# Nanobody design against ribosomal RNA small subunit methyltransferase G

The target was ribosomal RNA small subunit methyltransferase G from Clostridia.

Target sequence: MNFKEKIKNITENYGFNLNNSQIELFERYYEDLIETNKIHNLTTITEENDVIFKHFLDSILPVKLFKDNLKIIDIGCGAGFPSIPLKIINNTLNITAIDSVNKKIDFVSTEIKKLGISSGFDAIHTRIEDLAKNSTYREQFDYVISRALAKIRTNIEYSAPFLKQNGLIICYKGNNYLEELSESENALKGLNCKVIDIKEYYISEIDAKRYIIIIKKIGKTPNKYPRSGNKPRLSPL

Starting nanobody, numbered sequentially rather than by an antibody scheme: EVQLVESGGGVVQPGGSLRLSCVASRITVSKNAMAWYRQTPGNQRDWLATILPRGSILYADSVKGRFTVSRDNAKNTVYLQMNSLRPEDTALYYCRDLNNGYWGQGTLVTVSS

All structures and binding outcomes here were computed predictions, not measurements.

## 1. S56L + L98F

In the starting design, the first baseline, Ser56 of the binder's CDR2 hydrogen-bonded to target Glu185, and Leu98 of CDR3 packed against target Leu178. On the matter of S56L + L98F, predicted binding suffered badly, and the baseline stayed.

The variant could not be placed reliably on the target. Leucine cannot make serine's hydrogen bond, and a phenyl ring may have crowded Leu178, but the two effects could not be separated.

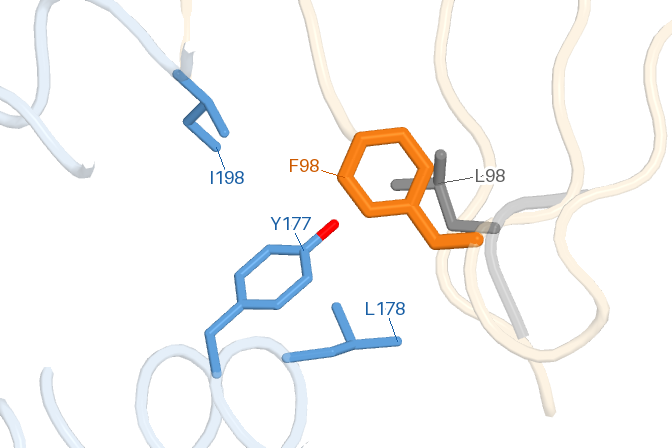
L98F near target Tyr177, Leu178 and Ile198, with the old side chain in gray, the new one in orange and target residues in blue. Here and below, any dashes link polar atoms that lie close in one sampled model; the description keeps to bonds found in a majority of the models.

## 2. N99W

Binder Asn99, in CDR3, only grazed target Leu178. With N99W, modelled binding weakened sharply, and the substitution was dropped.

No dependable binding geometry emerged. The large indole may have lacked room or disturbed the loop.

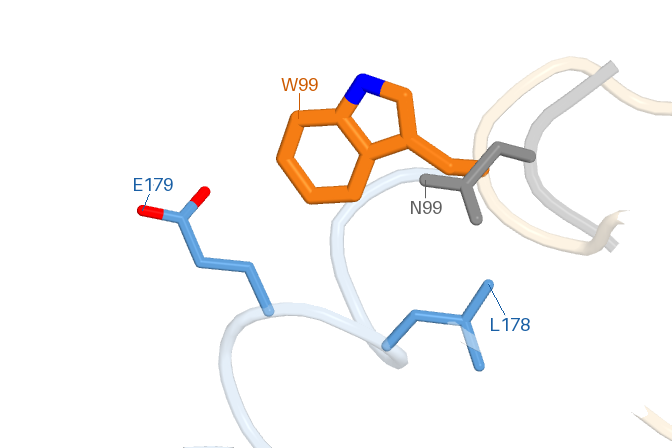
N99W beside target Leu178 and Glu179.

## 3. L52I + Y59L

Both binder residues lay in CDR2, where Leu52 brushed target Leu181 and Ser182, and Tyr59 brushed target Val195 and Ile196. As for L52I + Y59L, the binder ended up with far poorer predicted binding, so neither was kept.

Its position on the target became uncertain. Such light contacts did not explain the loss, and either substitution could have been responsible.

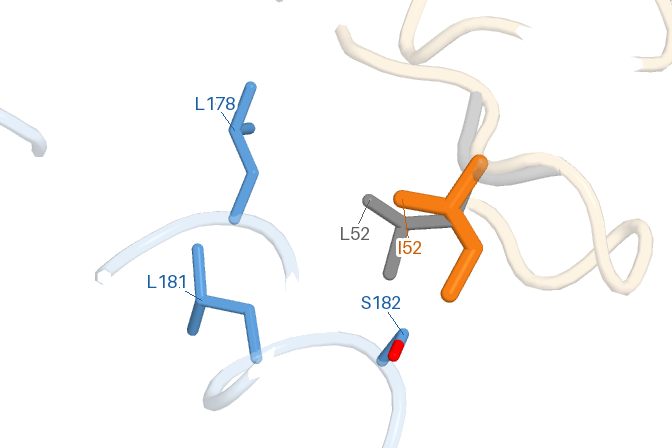
L52I, overlaid on the baseline pose, with target Leu178, Leu181 and Ser182.

## 4. A33G + L98F

Binder Ala33, in CDR1, and Leu98 both rested against target Leu178. Set against the baseline, A33G + L98F was predicted to underperform by a wide margin and was discarded.

Again the complex was poorly defined. Glycine removed a packing methyl group and may have loosened the backbone. L98F had now appeared in two much weaker variants, which made it suspect, though it was never tested alone.

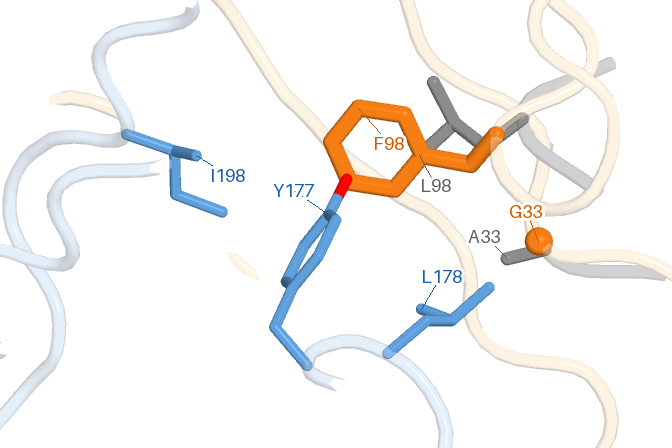
A33G + L98F around target Tyr177, Leu178 and Ile198.

## 5. L52Y

This variant changed only binder Leu52, at the fringe of target Leu181 and Ser182. On the matter of L52Y, computed binding suffered heavily, and leucine remained.

No credible arrangement was found. The site may have required leucine's particular shape, which a long, flat tyrosine could not reproduce.

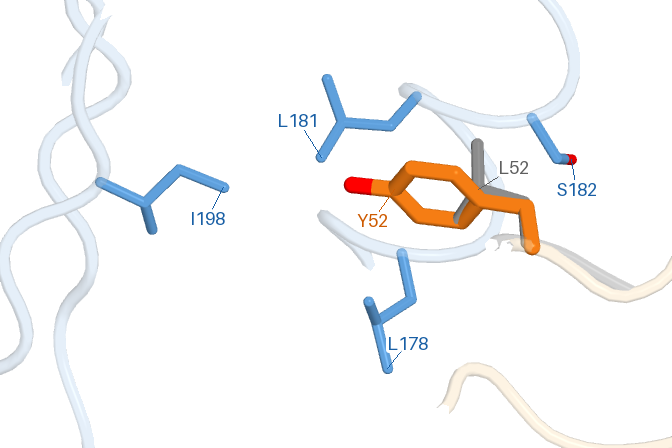
L52Y, overlaid on the baseline pose, with target Leu178, Leu181, Ser182 and Ile198.

## 6. G101E

Binder Gly101, in CDR3, had no lasting contact with the target. With G101E, predicted binding improved, and this variant became the baseline.

Glu101 formed a salt bridge with target Lys209. It also lay near the like-charged target Glu200, but the attraction apparently outweighed that repulsion.

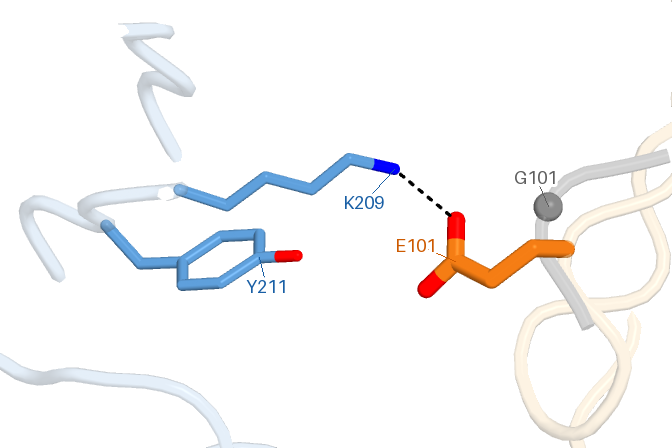
G101E near target Lys209 and Tyr211.

## 7. E101N

Binder Glu101 paired with target Lys209 while sitting close to target Glu200. As for E101N, the binder was expected to end up binding worse, so glutamate was retained.

The shorter, neutral asparagine made only glancing contact with Lys209. Removing the repulsion evidently did not repay losing the salt bridge, which suggested that a negative charge with enough reach mattered here.

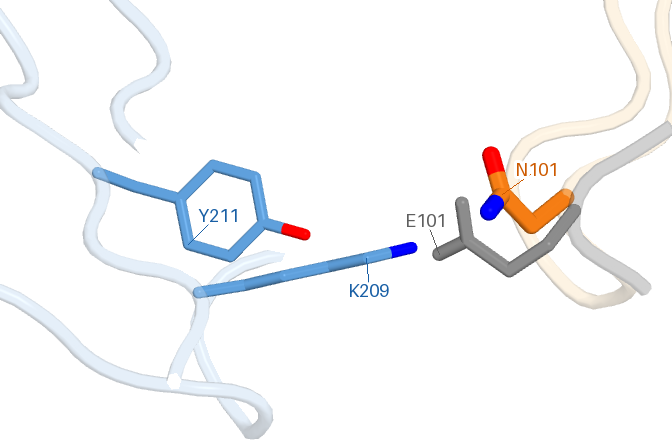
E101N near target Lys209 and Tyr211.

## 8. L52N

Binder Leu52, lightly touching target Leu181 and Ser182, was exchanged for a polar residue of similar size. Against the baseline, L52N fell far short in predicted binding and was not adopted.

The variant had no trustworthy placement. Isoleucine (with Y59L), tyrosine and asparagine had all fared poorly here, suggesting a need for both leucine's shape and its hydrophobicity, perhaps to support CDR2 itself.

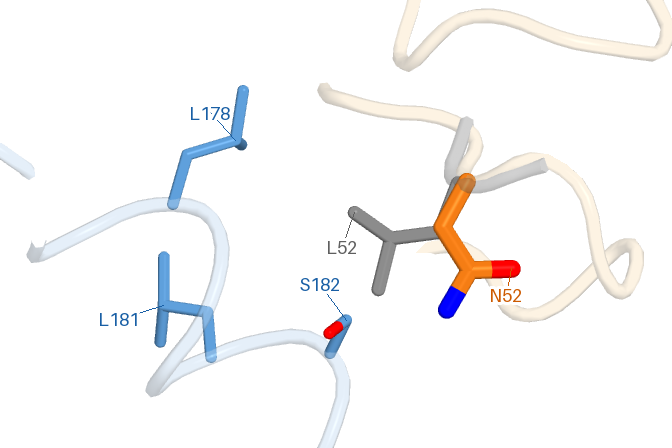
L52N, overlaid on the baseline pose, with target Leu178, Leu181 and Ser182.

## 9. A33F + L98M

Binder Ala33 and Leu98 flanked target Leu178, each packing against it. On the matter of A33F + L98M, modelled binding improved, and both substitutions joined Glu101 in the baseline.

Both new residues kept that contact, while Phe33 also reached target Ser182 and Met98 reached target Tyr177. Elsewhere, binder Tyr37 gained a hydrogen bond to target Glu200, and two like-charge encounters disappeared: binder Arg96 with target Lys209, and binder Glu101 with Glu200. The ring and flexible methionine probably fitted the helical surface more closely, although their individual shares were unresolved.

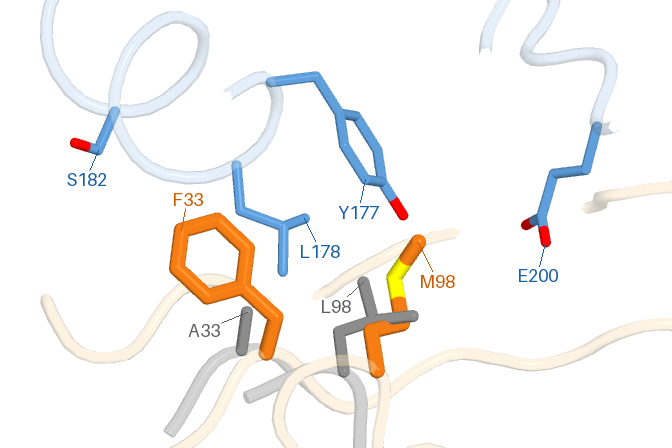
A33F + L98M with target Tyr177, Leu178, Ser182 and Glu200.

## 10. Y59Q + R96G

Binder Tyr59 skimmed target Val195 and Ile196, while Arg96, in CDR3, formed a salt bridge with target Glu200. With Y59Q + R96G, predicted binding weakened, and the baseline stood.

Gln59 lightly touched the same residues and target Lys194, whereas Gly96 made no stable contact. Binder Arg45, in the framework, paired with Glu200 instead. Losing the original bridge was a plausible cause, but Y59Q may have contributed.

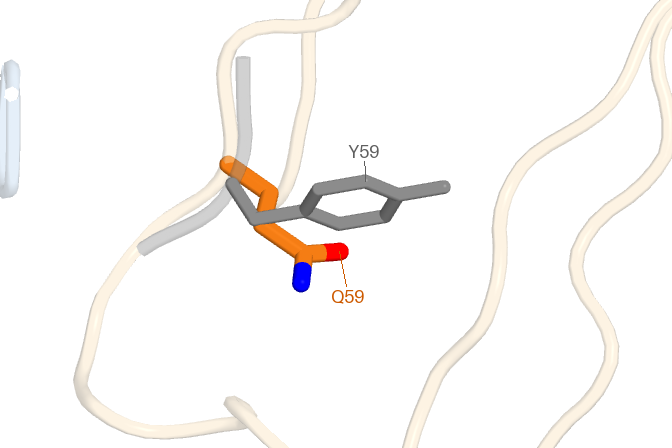
Y59Q, with no target residue near enough to be drawn.

## 11. F33I

Binder Phe33 lay against target Leu178 and Ser182. As for F33I, the binder ended up with much weaker computed binding, and phenylalanine stayed.

Ile33 packed only on Leu178. Binder Met98 also lost target Tyr177, and binder Arg96 again approached the like-charged target Lys209. Hydrophobicity alone was apparently insufficient, and isoleucine's branch near the backbone may have shifted the surrounding interface.

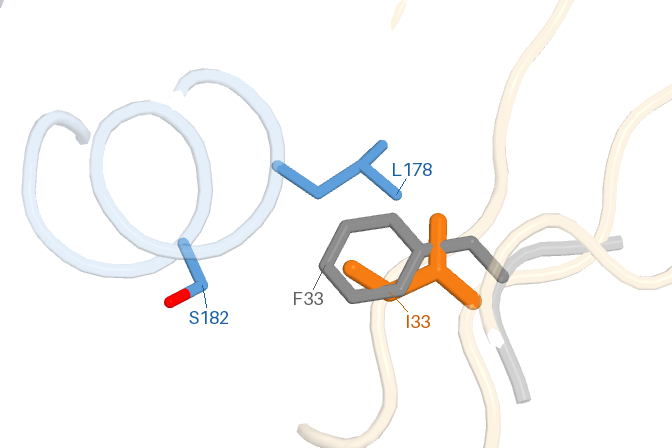
F33I beside target Leu178 and Ser182.

## 12. M98W

Binder Met98 packed against target Tyr177 and Leu178. Compared with the baseline, M98W was predicted to perform far worse and was set aside.

Trp98 kept Leu178 but traded Tyr177 for target Ile198. Together with the L98F variants, this suggested that rigid aromatic rings fitted here less well than leucine or methionine.

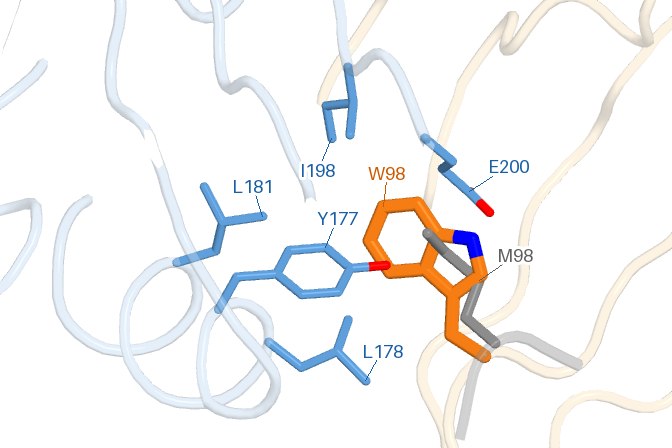
M98W among target Tyr177, Leu178, Leu181, Ile198 and Glu200.

## 13. F33S

Here binder Phe33, spanning target Leu178 and Ser182, gave way to a small polar residue. On the matter of F33S, predicted binding suffered, so the baseline was unchanged.

Ser33 contacted Leu178 but not Ser182, supporting a contribution from the ring. The penalty was milder than for isoleucine, perhaps because serine left space without displacing its neighbors.

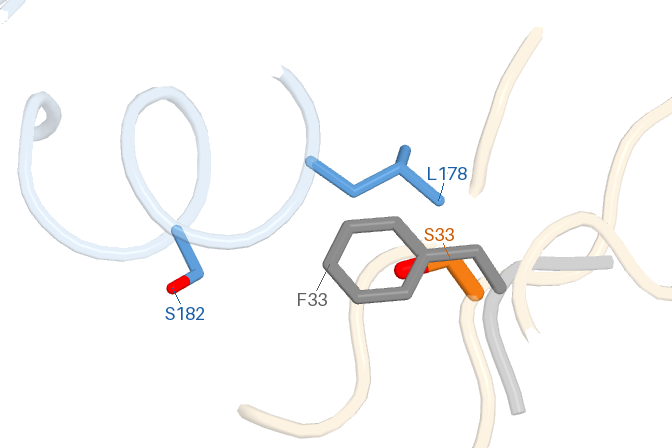
F33S beside target Leu178 and Ser182.

## 14. R54S + S56R

In the binder's CDR2, Arg54 had no persistent target contact, and Ser56 hydrogen-bonded to target Glu185. With R54S + S56R, modelled binding improved, and both substitutions were carried forward.

Ser54 remained out of contact, while Arg56 packed against Glu185 in place of the hydrogen bond. A long, positive side chain plausibly suited this acidic spot, although no salt bridge was seen and neither substitution was tested alone.

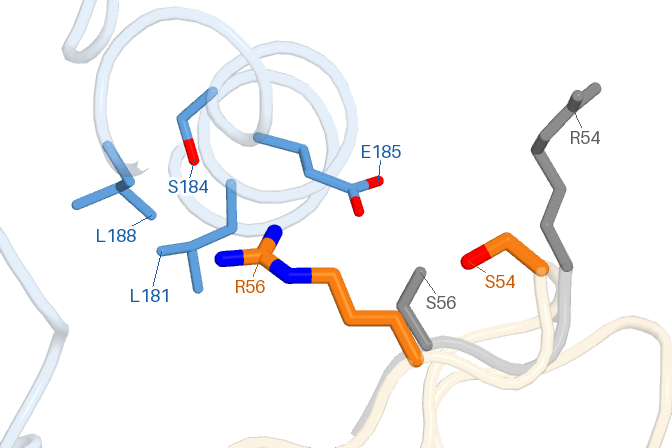
R54S + S56R with target Leu181, Ser184, Glu185 and Leu188.

## What the predictions favored

The best design combined A33F + R54S + S56R + L98M + G101E. It had a confidently modelled interface and was predicted to bind far better than the starting nanobody.

Final sequence: EVQLVESGGGVVQPGGSLRLSCVASRITVSKNFMAWYRQTPGNQRDWLATILPSGRILYADSVKGRFTVSRDNAKNTVYLQMNSLRPEDTALYYCRDMNNEYWGQGTLVTVSS

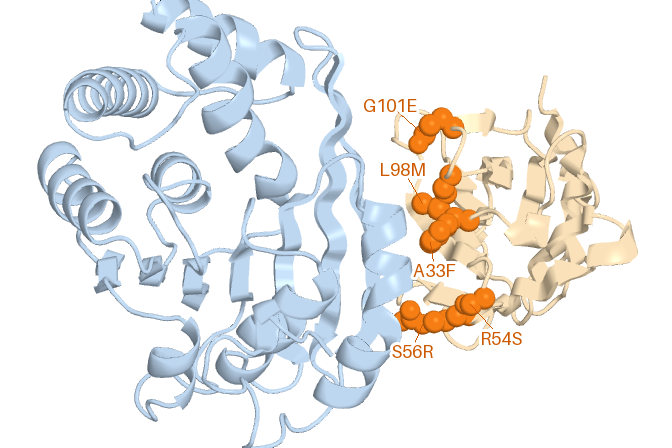
The final complex, with the target in pale blue, the binder in pale orange and side chains differing from the start as orange spheres.

On the target's helical surface, the predictions favored closely fitted nonpolar side chains: binder Phe33 on Leu178, flexible Met98 on Tyr177 and Leu178, and Leu52 on Ser182. Binder Arg56, introduced together with Ser54, lay against Glu185.

On the target's strands, they favored complementary charges, with binder Glu101 pairing with Lys209 and Arg96 with Glu200, which also hydrogen-bonded to binder Tyr37. Two binder framework residues, never varied, supplied further contacts. Trp47 packed on Asp197 and Ile198, while Asp61 bridged to Lys194 and Lys216 and formed a backbone hydrogen bond with Ile196.

The predictions argued against replacing binder Leu52, putting isoleucine or serine at position 33, placing tryptophan at 98 or 99, or removing the charge at 101. Phenylalanine at 98 and glycine at 96 also looked unfavorable, though each was seen only alongside another substitution.